Designing an antibody against a YgiT-type zinc finger protein

The target, a YgiT-type zinc finger protein from Chloroflexota: MNEHVCRTCGGPLEAQRVTRLQQYAGHWYLIENVPALVCRQCGEQYFTPDAHDLVVDLVSGGGEPVRTEMVAVYDAERSST

The starting antibody Fv: VH: QVQLQQSRAELARPGASVKMSCKASGYTGTSLLIQWVKQRPGQALEWIGYIIIRSGITKNNQKFKDKATLTADKSSSTAYMQLSSLTSDDSAVYYCARNLTFESYWGQGTTLTVSS VL: DIVLTQSPAILSVTPGDSVSLSCRASQSVILILHWYQQRSHESPRLLITYALSLLSGIPSRFSGNGSGTDFTLNINSVETEDFGMYFCQQSSERPYTFGGGTKLEIK

Co-folded model of the target and the binder:
């Protein structure tokens, strides 16, 4: 009997750990294991104020990354160079 | 596994200040967020605020803005709370806690008694 | 501030009874409501987070339901170790707030 609905689509919300993609100062960061409510229908995510503050602290130079990843970058307007 | 060890009980006079501590151990992450909670006998728990130990960034309940100051020492993984201008209303048990990531760790509490 | 109103204030039961504890919020907290147990002179213990999610190590006789403003903690077949205080807490917006508690006591 889940009366809770997503504010975007009306779907049900579920608590889970997510990986958040965050841009800061021209760089991209992945933050793993962030608690969130996630809409099972549309995927919209909701974060508590303290979860948001922690993410901002990590990417603004607050932490050492646990690892780095290589990311392929594609340009949809250029197929040969 | 995270453990939070709080400092010993305090006895203080009205008008004084006290500073209590919350030391985290067993934590291997780069960021630790510690919340502080007040509990008076027979009253609801009150949220004081939180601090991110590594950066010292705080968010405080406005109710406590002139009462409680949150600080941290990153090298010892210790959060501090200073209570100023003490009155009898400040007599309570004070808890620190970490409740992020579906885990819950609470310190044992520090009892503050303010009496003349 | 979001006010959390818990009822009843005191609930007297015999071991084996099933009970429901209520928490009502003055405005929607979505699912961002948490349930704690506290025995005399002990630290609070988190039972349920995000209204519905049972923490690891908490017996399955505890469950939560509700959303928005009306929440319930259920205890199926109360055991002797379950007696104590129960609090709800919201963290959907600052300042975070707690309910006044329900004392679960032996009849």
């Amino acid at each position: 009997m889940n009366e809770h609905v997503c504010r975007t689509c009306g779907g049900p919300l579920e608590a889970q750990r997510v990986t958040r993609l965050q841009q800061y100062a021209g760089h991209w960061y992945l933050i793993e294991n962030v608690p969130a409510l996630v809409c099972r229908q549309c995927g919209e995510q909701y974060f508590t104020p303290d979860a948001h503050d922690l993410v901002v602290d990590l990417v603004s130079g607050g932490g050492e990354p646990v690892r780095t990843e290589m990311v392929a970058v594609y340009d949809a307007e250029r197929s040969s160079t | 596994q995270v453990q939070l060890q709080q400092s010993r009980a305090e006895l203080a006079r009205p008008g004084a200040s006290v500073k209590m501590s919350c030391k985290a151990s067993g934590y291997t992450g780069t960021s630790l967020l510690i919340q502080w909670v007040k509990q008076r006998p027979g009253q609801a728990l009150e949220w004081i605020g939180y601090i991110i130990i590594r950066s010292g960034i705080t968010k405080n309940n406005q109710k406590f803005k002139d009462k409680a100051t949150l600080t941290a020492d990153k090298s010892s993984s210790t959060a501090y709370m200073q209570l100023s201008s003490l009155t009898s209303d400040d007599s309570a048990v004070y808890y620190c806690a970490r409740n992020l990531t579906f885990e819950s760790y609470w310190g044992q509490g520090t009892t503050l008694t303010v009496s003349s | 501030d979001i006010v959390l109103t818990q009822s009843p204030a005191i609930l007297s039961v015999t071991p084996g009874d099933s009970v429901s504890l209520s928490c009502r919020a003055s405005q929607s907290v979505i699912l961002i409501l948490h349930w704690y147990q506290q025995r005399s002179h002990e630290s609070p213990r988190l039972l349920i987070t995000y209204a519905l999610s049972l923490l690891s190590g908490i017996p399955s006789r505890f469950s939560g339901n509700g959303s928005g403003t009306d929440f319930t903690l259920n205890i199926n077949s109360v055991e002797t170790e379950d007696f104590g205080m129960y609090f709800c807490q919201q963290s959907s917006e600052r300042p975070y707030t707690f309910g006044g508690g329900t004392k679960l006591e032996i009849k």

At the site, the heavy chain faces an acidic target helix bearing Asp50, Asp53 and Asp57, while the light chain covers the target's Pro49 and strand residues Leu13, Ala15, Leu37 and Tyr46. Numbering is sequential along each chain. Every structure and binding outcome here is predicted, not measured. Each mutant is compared with the working design, the best so far.

Is light-chain Leu31→Phe/Glu93→Tyr a help or a hindrance? A large predicted hindrance. Leu31 rests against the target's Leu13 and Leu37, while Glu93 only grazes target Pro49. The mutant cannot be placed reliably on the target, so we have no new contacts to tell us which mutation is responsible.

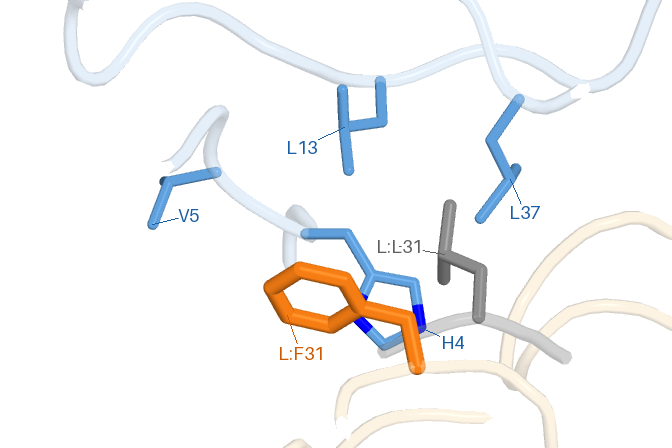
Light-chain Leu31→Phe, with the old side chain gray, the new one orange, and target His4, Val5, Leu13 and Leu37 blue. In every panel, a dashed line is a polar contact in that particular model; only those that persist from model to model count as bonds in the text.

What about heavy-chain Ile52→Leu with light-chain Val29→Ile? Predicted binding improves, and both enter the working design. Leu52 keeps isoleucine's contacts with target Asp53 and Asp57 and also reaches Leu54. Moving the branch point away from the backbone may suit this helix, though light-chain position 29, without a steady contact before or after, could help indirectly.

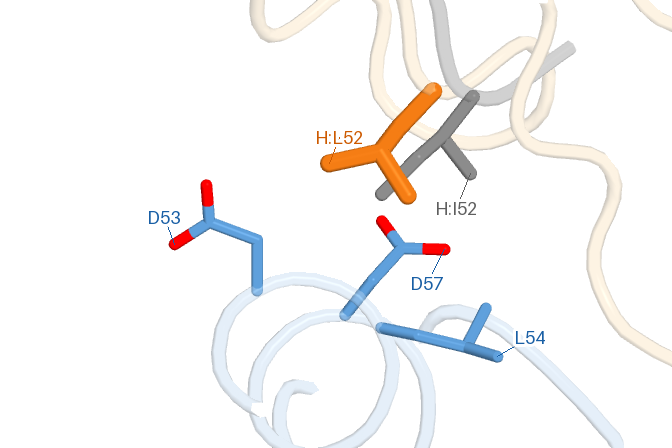
Heavy-chain Ile52→Leu beside target Asp53, Leu54 and Asp57.

Would light-chain Ile30→Asp/Tyr50→Thr/Leu52→Thr bind less well? Yes, it is predicted to. Asp30 trades greasy contacts with target Val5 and Leu37 for contact with His4 and a salt bridge to Arg7. Thr50 no longer reaches target Thr48, and position 52 has little contact either way. The new charge pair apparently cannot repay the lost packing.

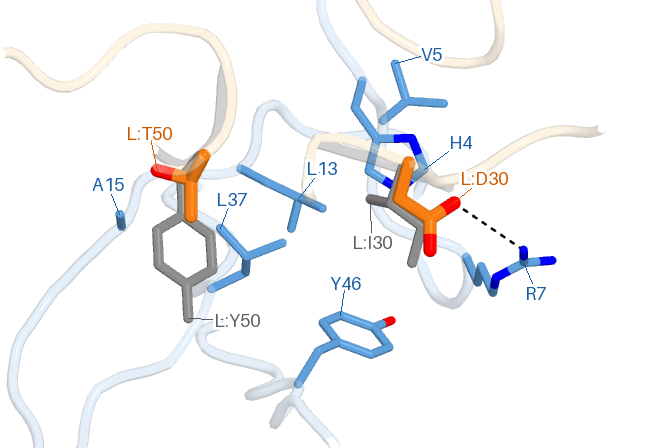
Light-chain Tyr50→Thr/Ile30→Asp near target His4, Val5, Arg7, Ala15 and Leu37.

What is heavy-chain Thr101→Val with light-chain Ile32→Tyr/Arg94→Tyr likely to do? Diminish predicted binding sharply. Beforehand, Thr101's backbone hydrogen-bonds to target Arg17, Ile32 lies against target Leu37 and Thr48, and Arg94 pairs with target Asp53. No dependable complex emerges for the mutant, so the cause stays open.

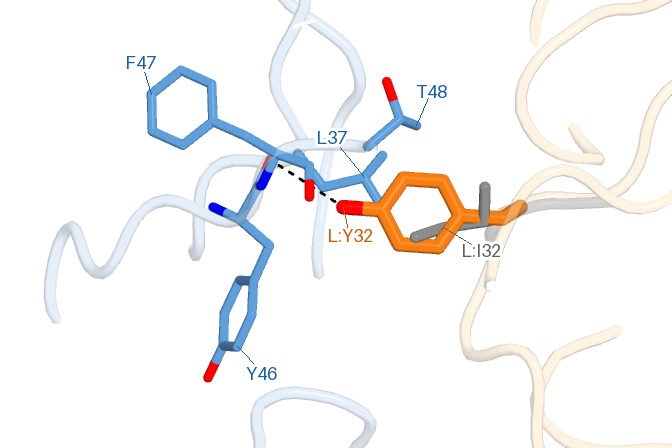
Light-chain Ile32→Tyr beside target Leu37, Tyr46, Phe47 and Thr48.

Is light-chain Ile32→Arg/Arg94→Tyr an upgrade? No, it is a steep predicted downgrade. Arg32 hydrogen-bonds to the backbone of target Phe47 but leaves Leu37. Tyr94 replaces the salt bridge to target Asp53 with hydrogen bonds to that residue and the Asp50 backbone. These bonds may be poor compensation for hydrophobic packing and charge pairing.

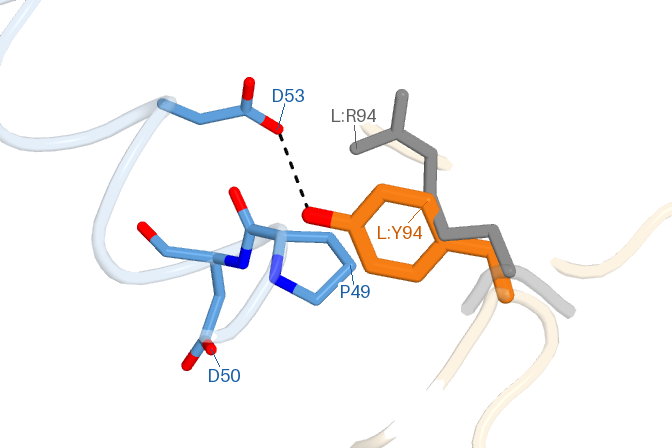
Light-chain Arg94→Tyr beside target Pro49, Asp50 and Asp53.

Does heavy-chain Leu100→Phe with light-chain Tyr50→Ile strengthen or weaken binding? It is predicted to weaken it. Phe100 adds target Pro35 and Ala51 to leucine's contact with Leu54, but Ile50 loses target Thr48, and the backbone bond from heavy-chain Thr101 to target Arg17 disappears. More contact at one position need not improve the whole.

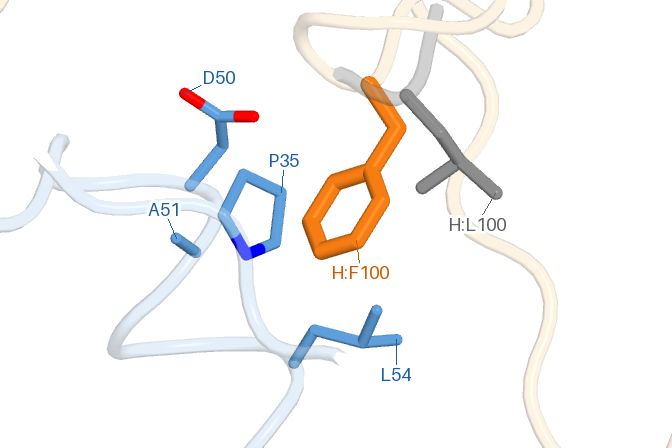
Heavy-chain Leu100→Phe among target Pro35, Asp50, Ala51 and Leu54.

What is your verdict on heavy-chain Phe102→Asp with light-chain Arg94→Tyr? A hindrance to modelled binding. Phe102 lies across target Ala15, Gln16 and Arg17, whereas Asp102 forms a salt bridge with Arg17. Tyr94 again reduces the charge pair with target Asp53 to a hydrogen bond. Its recurrence in losing mutants makes it a suspect, although it has not been tested alone.

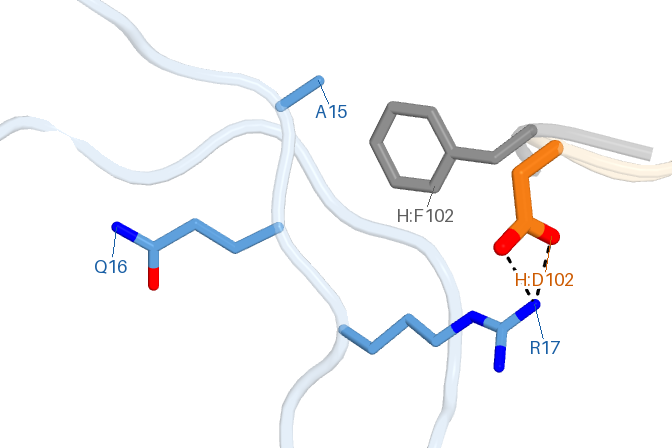
Heavy-chain Phe102→Asp beside target Ala15, Gln16 and Arg17.

And heavy-chain Leu52→Val/Phe102→Leu? It impairs predicted binding. Both side chains shrink: Val52 keeps only Asp57 of its partners on the target helix, and Leu102 keeps target Arg17 but lets go of Ala15 and Gln16. Thinner packing, with no new charge pair in return, plausibly explains the decline.

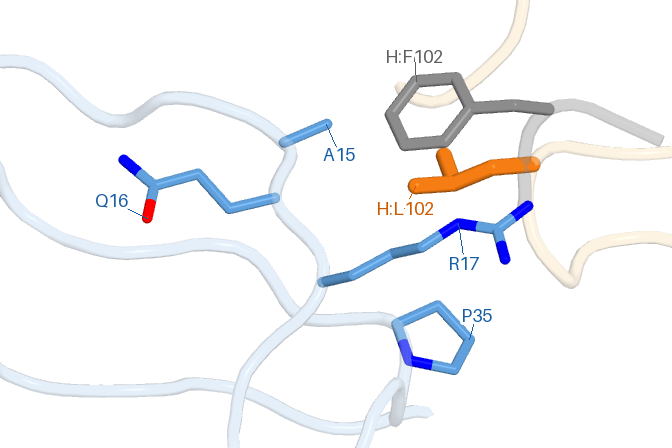
Heavy-chain Phe102→Leu near target Ala15, Gln16, Arg17 and Pro35.

Would heavy-chain Leu52→Ile with light-chain Leu31→Val/Tyr50→Phe bind less well? Yes, according to the prediction. Each mutated position keeps its partners, with Ile52 even reaching target Leu54 this time. Heavy-chain Thr101 loses its backbone bond to target Arg17, but otherwise the contacts do little to explain the result.

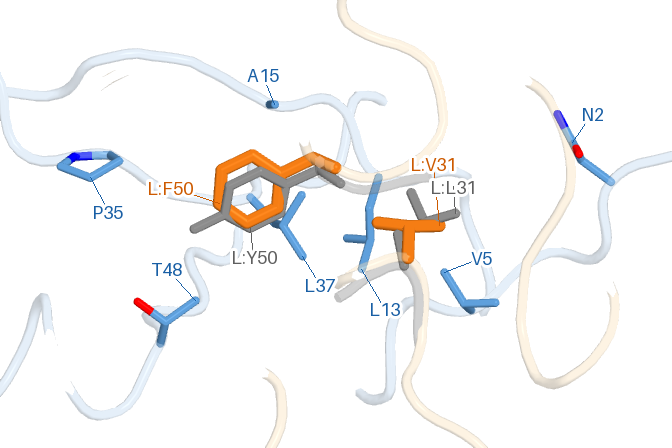
Light-chain Tyr50→Phe/Leu31→Val near target Leu13, Ala15, Leu37 and Thr48.

What should heavy-chain Thr101→Ala with light-chain Ser92→Asp do to binding? It is expected to enhance it, and both join the working design. Ala101 exchanges the backbone bond to target Arg17 for packing against Pro35. Where Ser92 only brushes target Pro49, Asp92 forms a salt bridge with Arg7. Either gain might outweigh the light chain's lost contacts with target Thr48, and this route to Arg7 spares the hydrophobic light-chain Ile30.

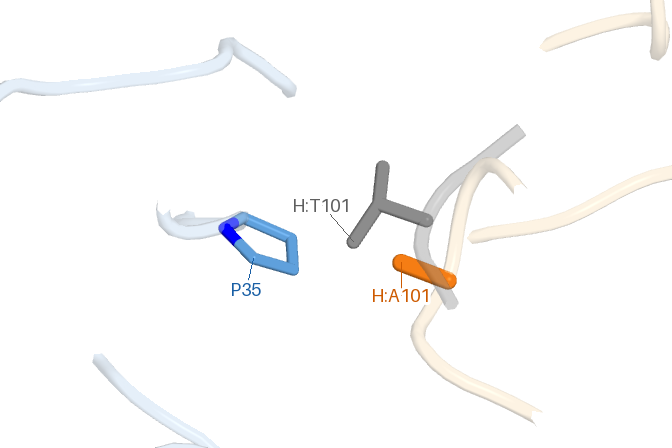
Heavy-chain Thr101→Ala beside target Pro35.

Is heavy-chain Leu52→Arg/Phe102→Glu an upgrade on this new working design? No, predicted binding falls a long way. Glu102 pairs with target Arg17, but Arg52 bonds to the backbone of target Asp53 without forming a salt bridge. The antibody shifts, and heavy-chain Ser31 and Leu33 lose their packing on the helix. A long, charged side chain may fit badly at position 52 despite the acids nearby.

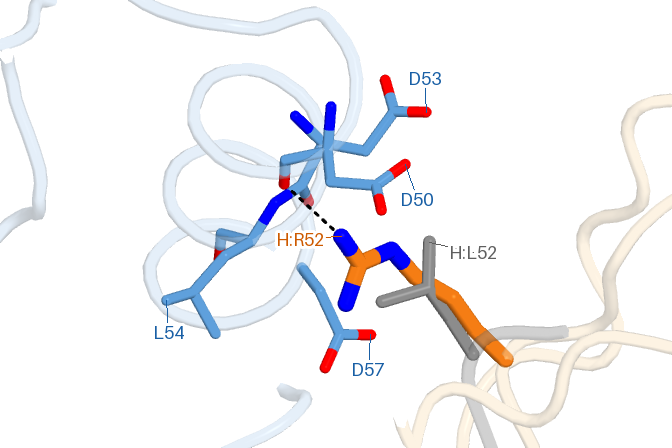
Heavy-chain Leu52→Arg beside target Asp50, Asp53, Leu54 and Asp57.

Will heavy-chain Ser55→Gly/Phe102→Tyr strengthen or weaken binding? Neither: predicted binding stays about the same, and the working design stands. Gly55 keeps a hydrogen bond to target Asp57 through its backbone, while Tyr102 only skims the surface phenylalanine covers. Heavy-chain Arg54 loses its salt bridge to target Asp57, but heavy-chain Ile57 settles onto the helix, perhaps balancing the losses.

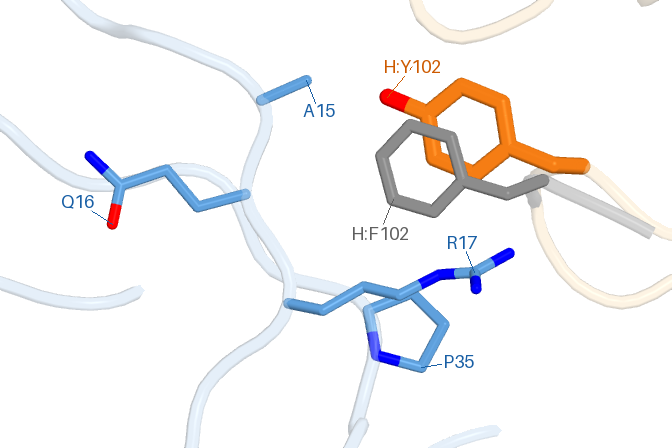
Heavy-chain Phe102→Tyr near target Ala15, Gln16, Arg17 and Pro35.

Would you call heavy-chain Ser31→Tyr/Leu33→Lys/Gln35→Arg a help or a hindrance? A severe hindrance, in the prediction. Ser31 hydrogen-bonds to target Asp57 and touches Leu58, Leu33 rests on target Asp50, and Gln35 scarcely reaches it. Positive charges near that acid sound attractive, but the added bulk may not fit. With no reliable placement for the mutant, that remains a guess.

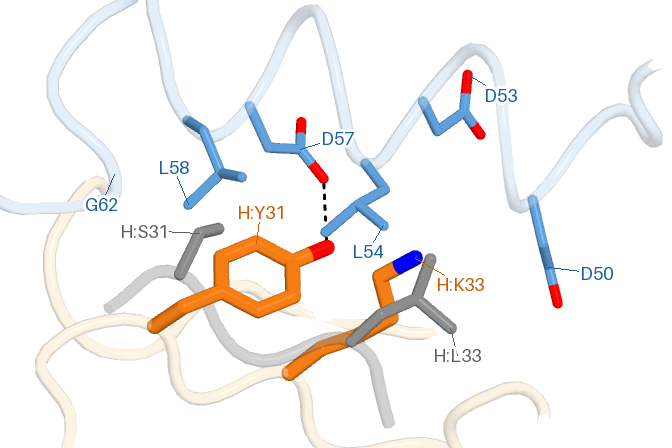
Heavy-chain Ser31→Tyr/Leu33→Lys near target Asp50, Asp53, Asp57 and Leu58.

How about light-chain Ile30→Pro/Tyr50→Leu? It greatly impairs computed binding. Ile30 now nestles among target Val5, Arg7, Leu13, Leu37 and Tyr46, and proline gives up nearly all of that. The salt bridge from light-chain Asp92 to target Arg7 goes too, possibly because proline constrains the neighbouring loop. Leu50 keeps target Ala15 and Leu37, though it may share the blame.

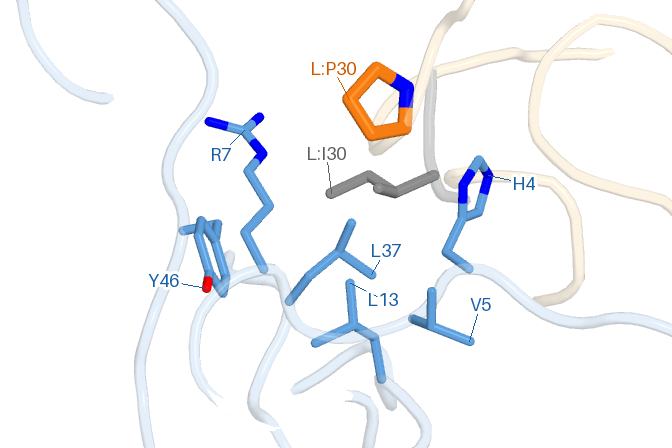
Light-chain Ile30→Pro among target Val5, Arg7, Leu13, Leu37 and Tyr46.

Would light-chain Leu52→Tyr/Asp92→His bind less well? Yes, that is the prediction. Tyr52 gains contact with target Asn2 and His4, where leucine merely grazes Glu3, but His92 loses the salt bridge to target Arg7. This suggests the charge pair is worth more than extra contact with the target's N-terminal loop.

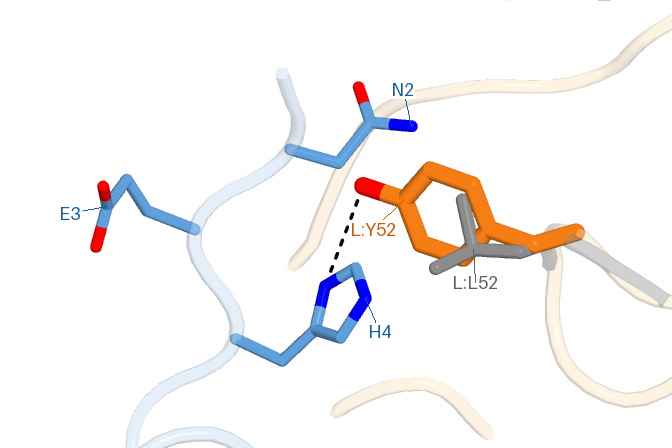
Light-chain Leu52→Tyr beside target Asn2, Glu3 and His4.

What is heavy-chain Asn99→Gln with light-chain Leu31→Ile likely to do? Diminish modelled binding greatly. Position 99 hardly meets target Asp50 in either form, and Ile31 keeps target Leu13 and Leu37 while losing Glu3. Neighbouring light-chain Ile30 also slips off target Leu37, hinting at disturbed loop packing, but these modest changes do not fully explain so large a drop.

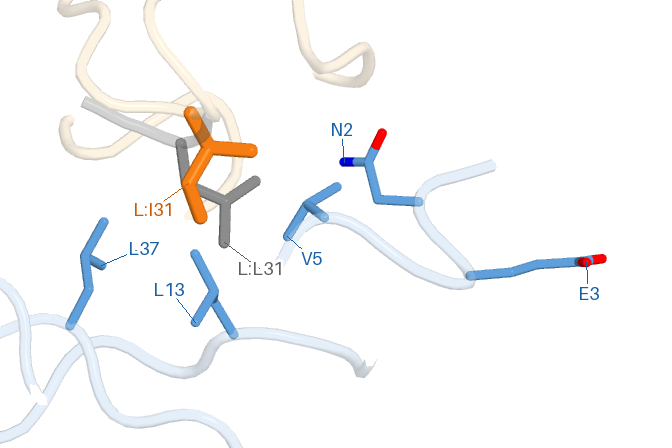
Light-chain Leu31→Ile near target Glu3, Val5, Leu13 and Leu37.

Is heavy-chain Tyr50→Arg with light-chain Ile30→Leu an upgrade? No, a predicted downgrade. Arg50 turns tyrosine's hydrogen bonds with target Asp50 and Asp53 into salt bridges, but heavy-chain Lys59 loses its own bridge to that same Asp53. Leu30 meanwhile drops target Val5 and Leu37. Rearranged charge pairs seem to gain too little to cover the lost packing.

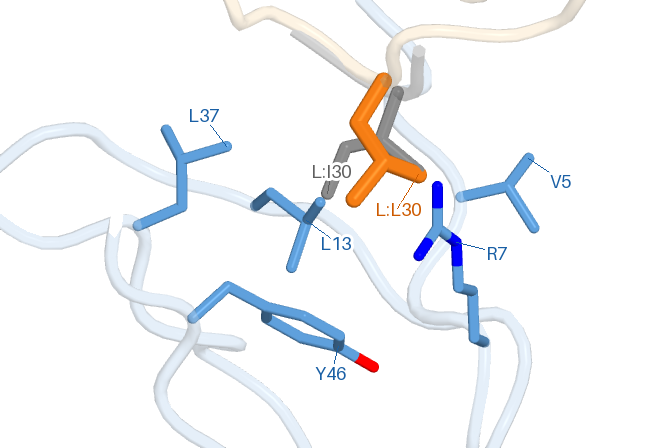
Light-chain Ile30→Leu among target Val5, Arg7, Leu13, Leu37 and Tyr46.

Does heavy-chain Gly29→Phe/Phe102→Asp with light-chain Ile32→Phe strengthen or weaken binding? It is predicted to strengthen it, and all three mutations are kept. Ile32 touches only target Leu37, whereas Phe32 also spreads over Tyr46, Phe47 and Thr48. Asp102 again trades packing for a salt bridge to target Arg17, and Phe29 makes no lasting contact. The broader ring at 32 is a plausible contributor, but no mutation can take the credit alone.

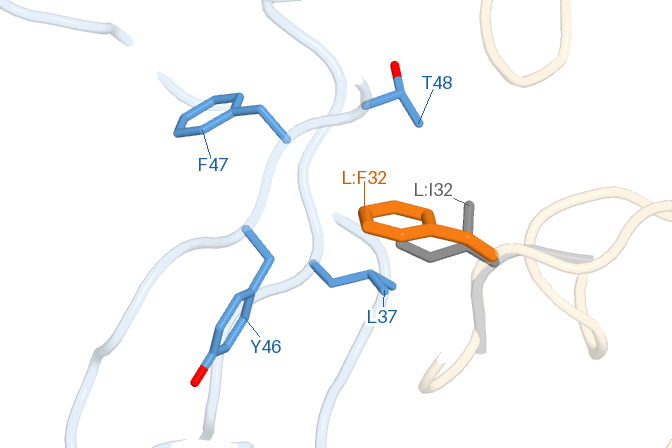
Light-chain Ile32→Phe beside target Leu37, Tyr46, Phe47 and Thr48.

That mutant is the best design overall, predicted to bind far better than the start. It carries heavy-chain Gly29→Phe/Ile52→Leu/Thr101→Ala/Phe102→Asp and light-chain Val29→Ile/Ile32→Phe/Ser92→Asp.

Its sequence: VH: QVQLQQSRAELARPGASVKMSCKASGYTFTSLLIQWVKQRPGQALEWIGYILIRSGITKNNQKFKDKATLTADKSSSTAYMQLSSLTSDDSAVYYCARNLADESYWGQGTTLTVSS VL: DIVLTQSPAILSVTPGDSVSLSCRASQSIILFLHWYQQRSHESPRLLITYALSLLSGIPSRFSGNGSGTDFTLNINSVETEDFGMYFCQQSDERPYTFGGGTKLEIK

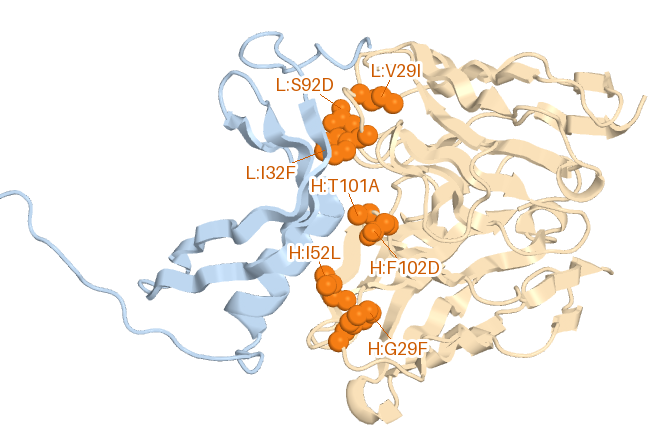
The whole final complex, with the target pale blue, the antibody pale orange and side chains that differ from the start as orange spheres.

So what does this target want? Since the mutations always come in groups, the lessons for single positions are inferences. Along the acidic helix, the predictions favor hydrogen-bond donors at heavy-chain Ser31, Tyr50 and Ser55 and light-chain Tyr96, positive charges at heavy-chain Arg54 and Lys59 and light-chain Arg94, and leucines for packing at heavy-chain 33, 52 and 100.

Over the target's strands, they favor closely fitted hydrophobic and aromatic side chains: light-chain Ile30, Leu31, Phe32 and Tyr50 around target Leu37, and the small heavy-chain Ala101 against target Pro35. An aspartate at light-chain 92 suits target Arg7. Another at heavy-chain 102 can pair with target Arg17, though it appears in both a winning and a losing mutant.

The predictions disfavor mutants that replace light-chain Ile30, Leu31 or Tyr50, even conservatively, remove the charge from light-chain 92 or 94, or press more long basic side chains against the helix. They favor salt bridges added while the packing around target Leu37 and along the helix stays intact.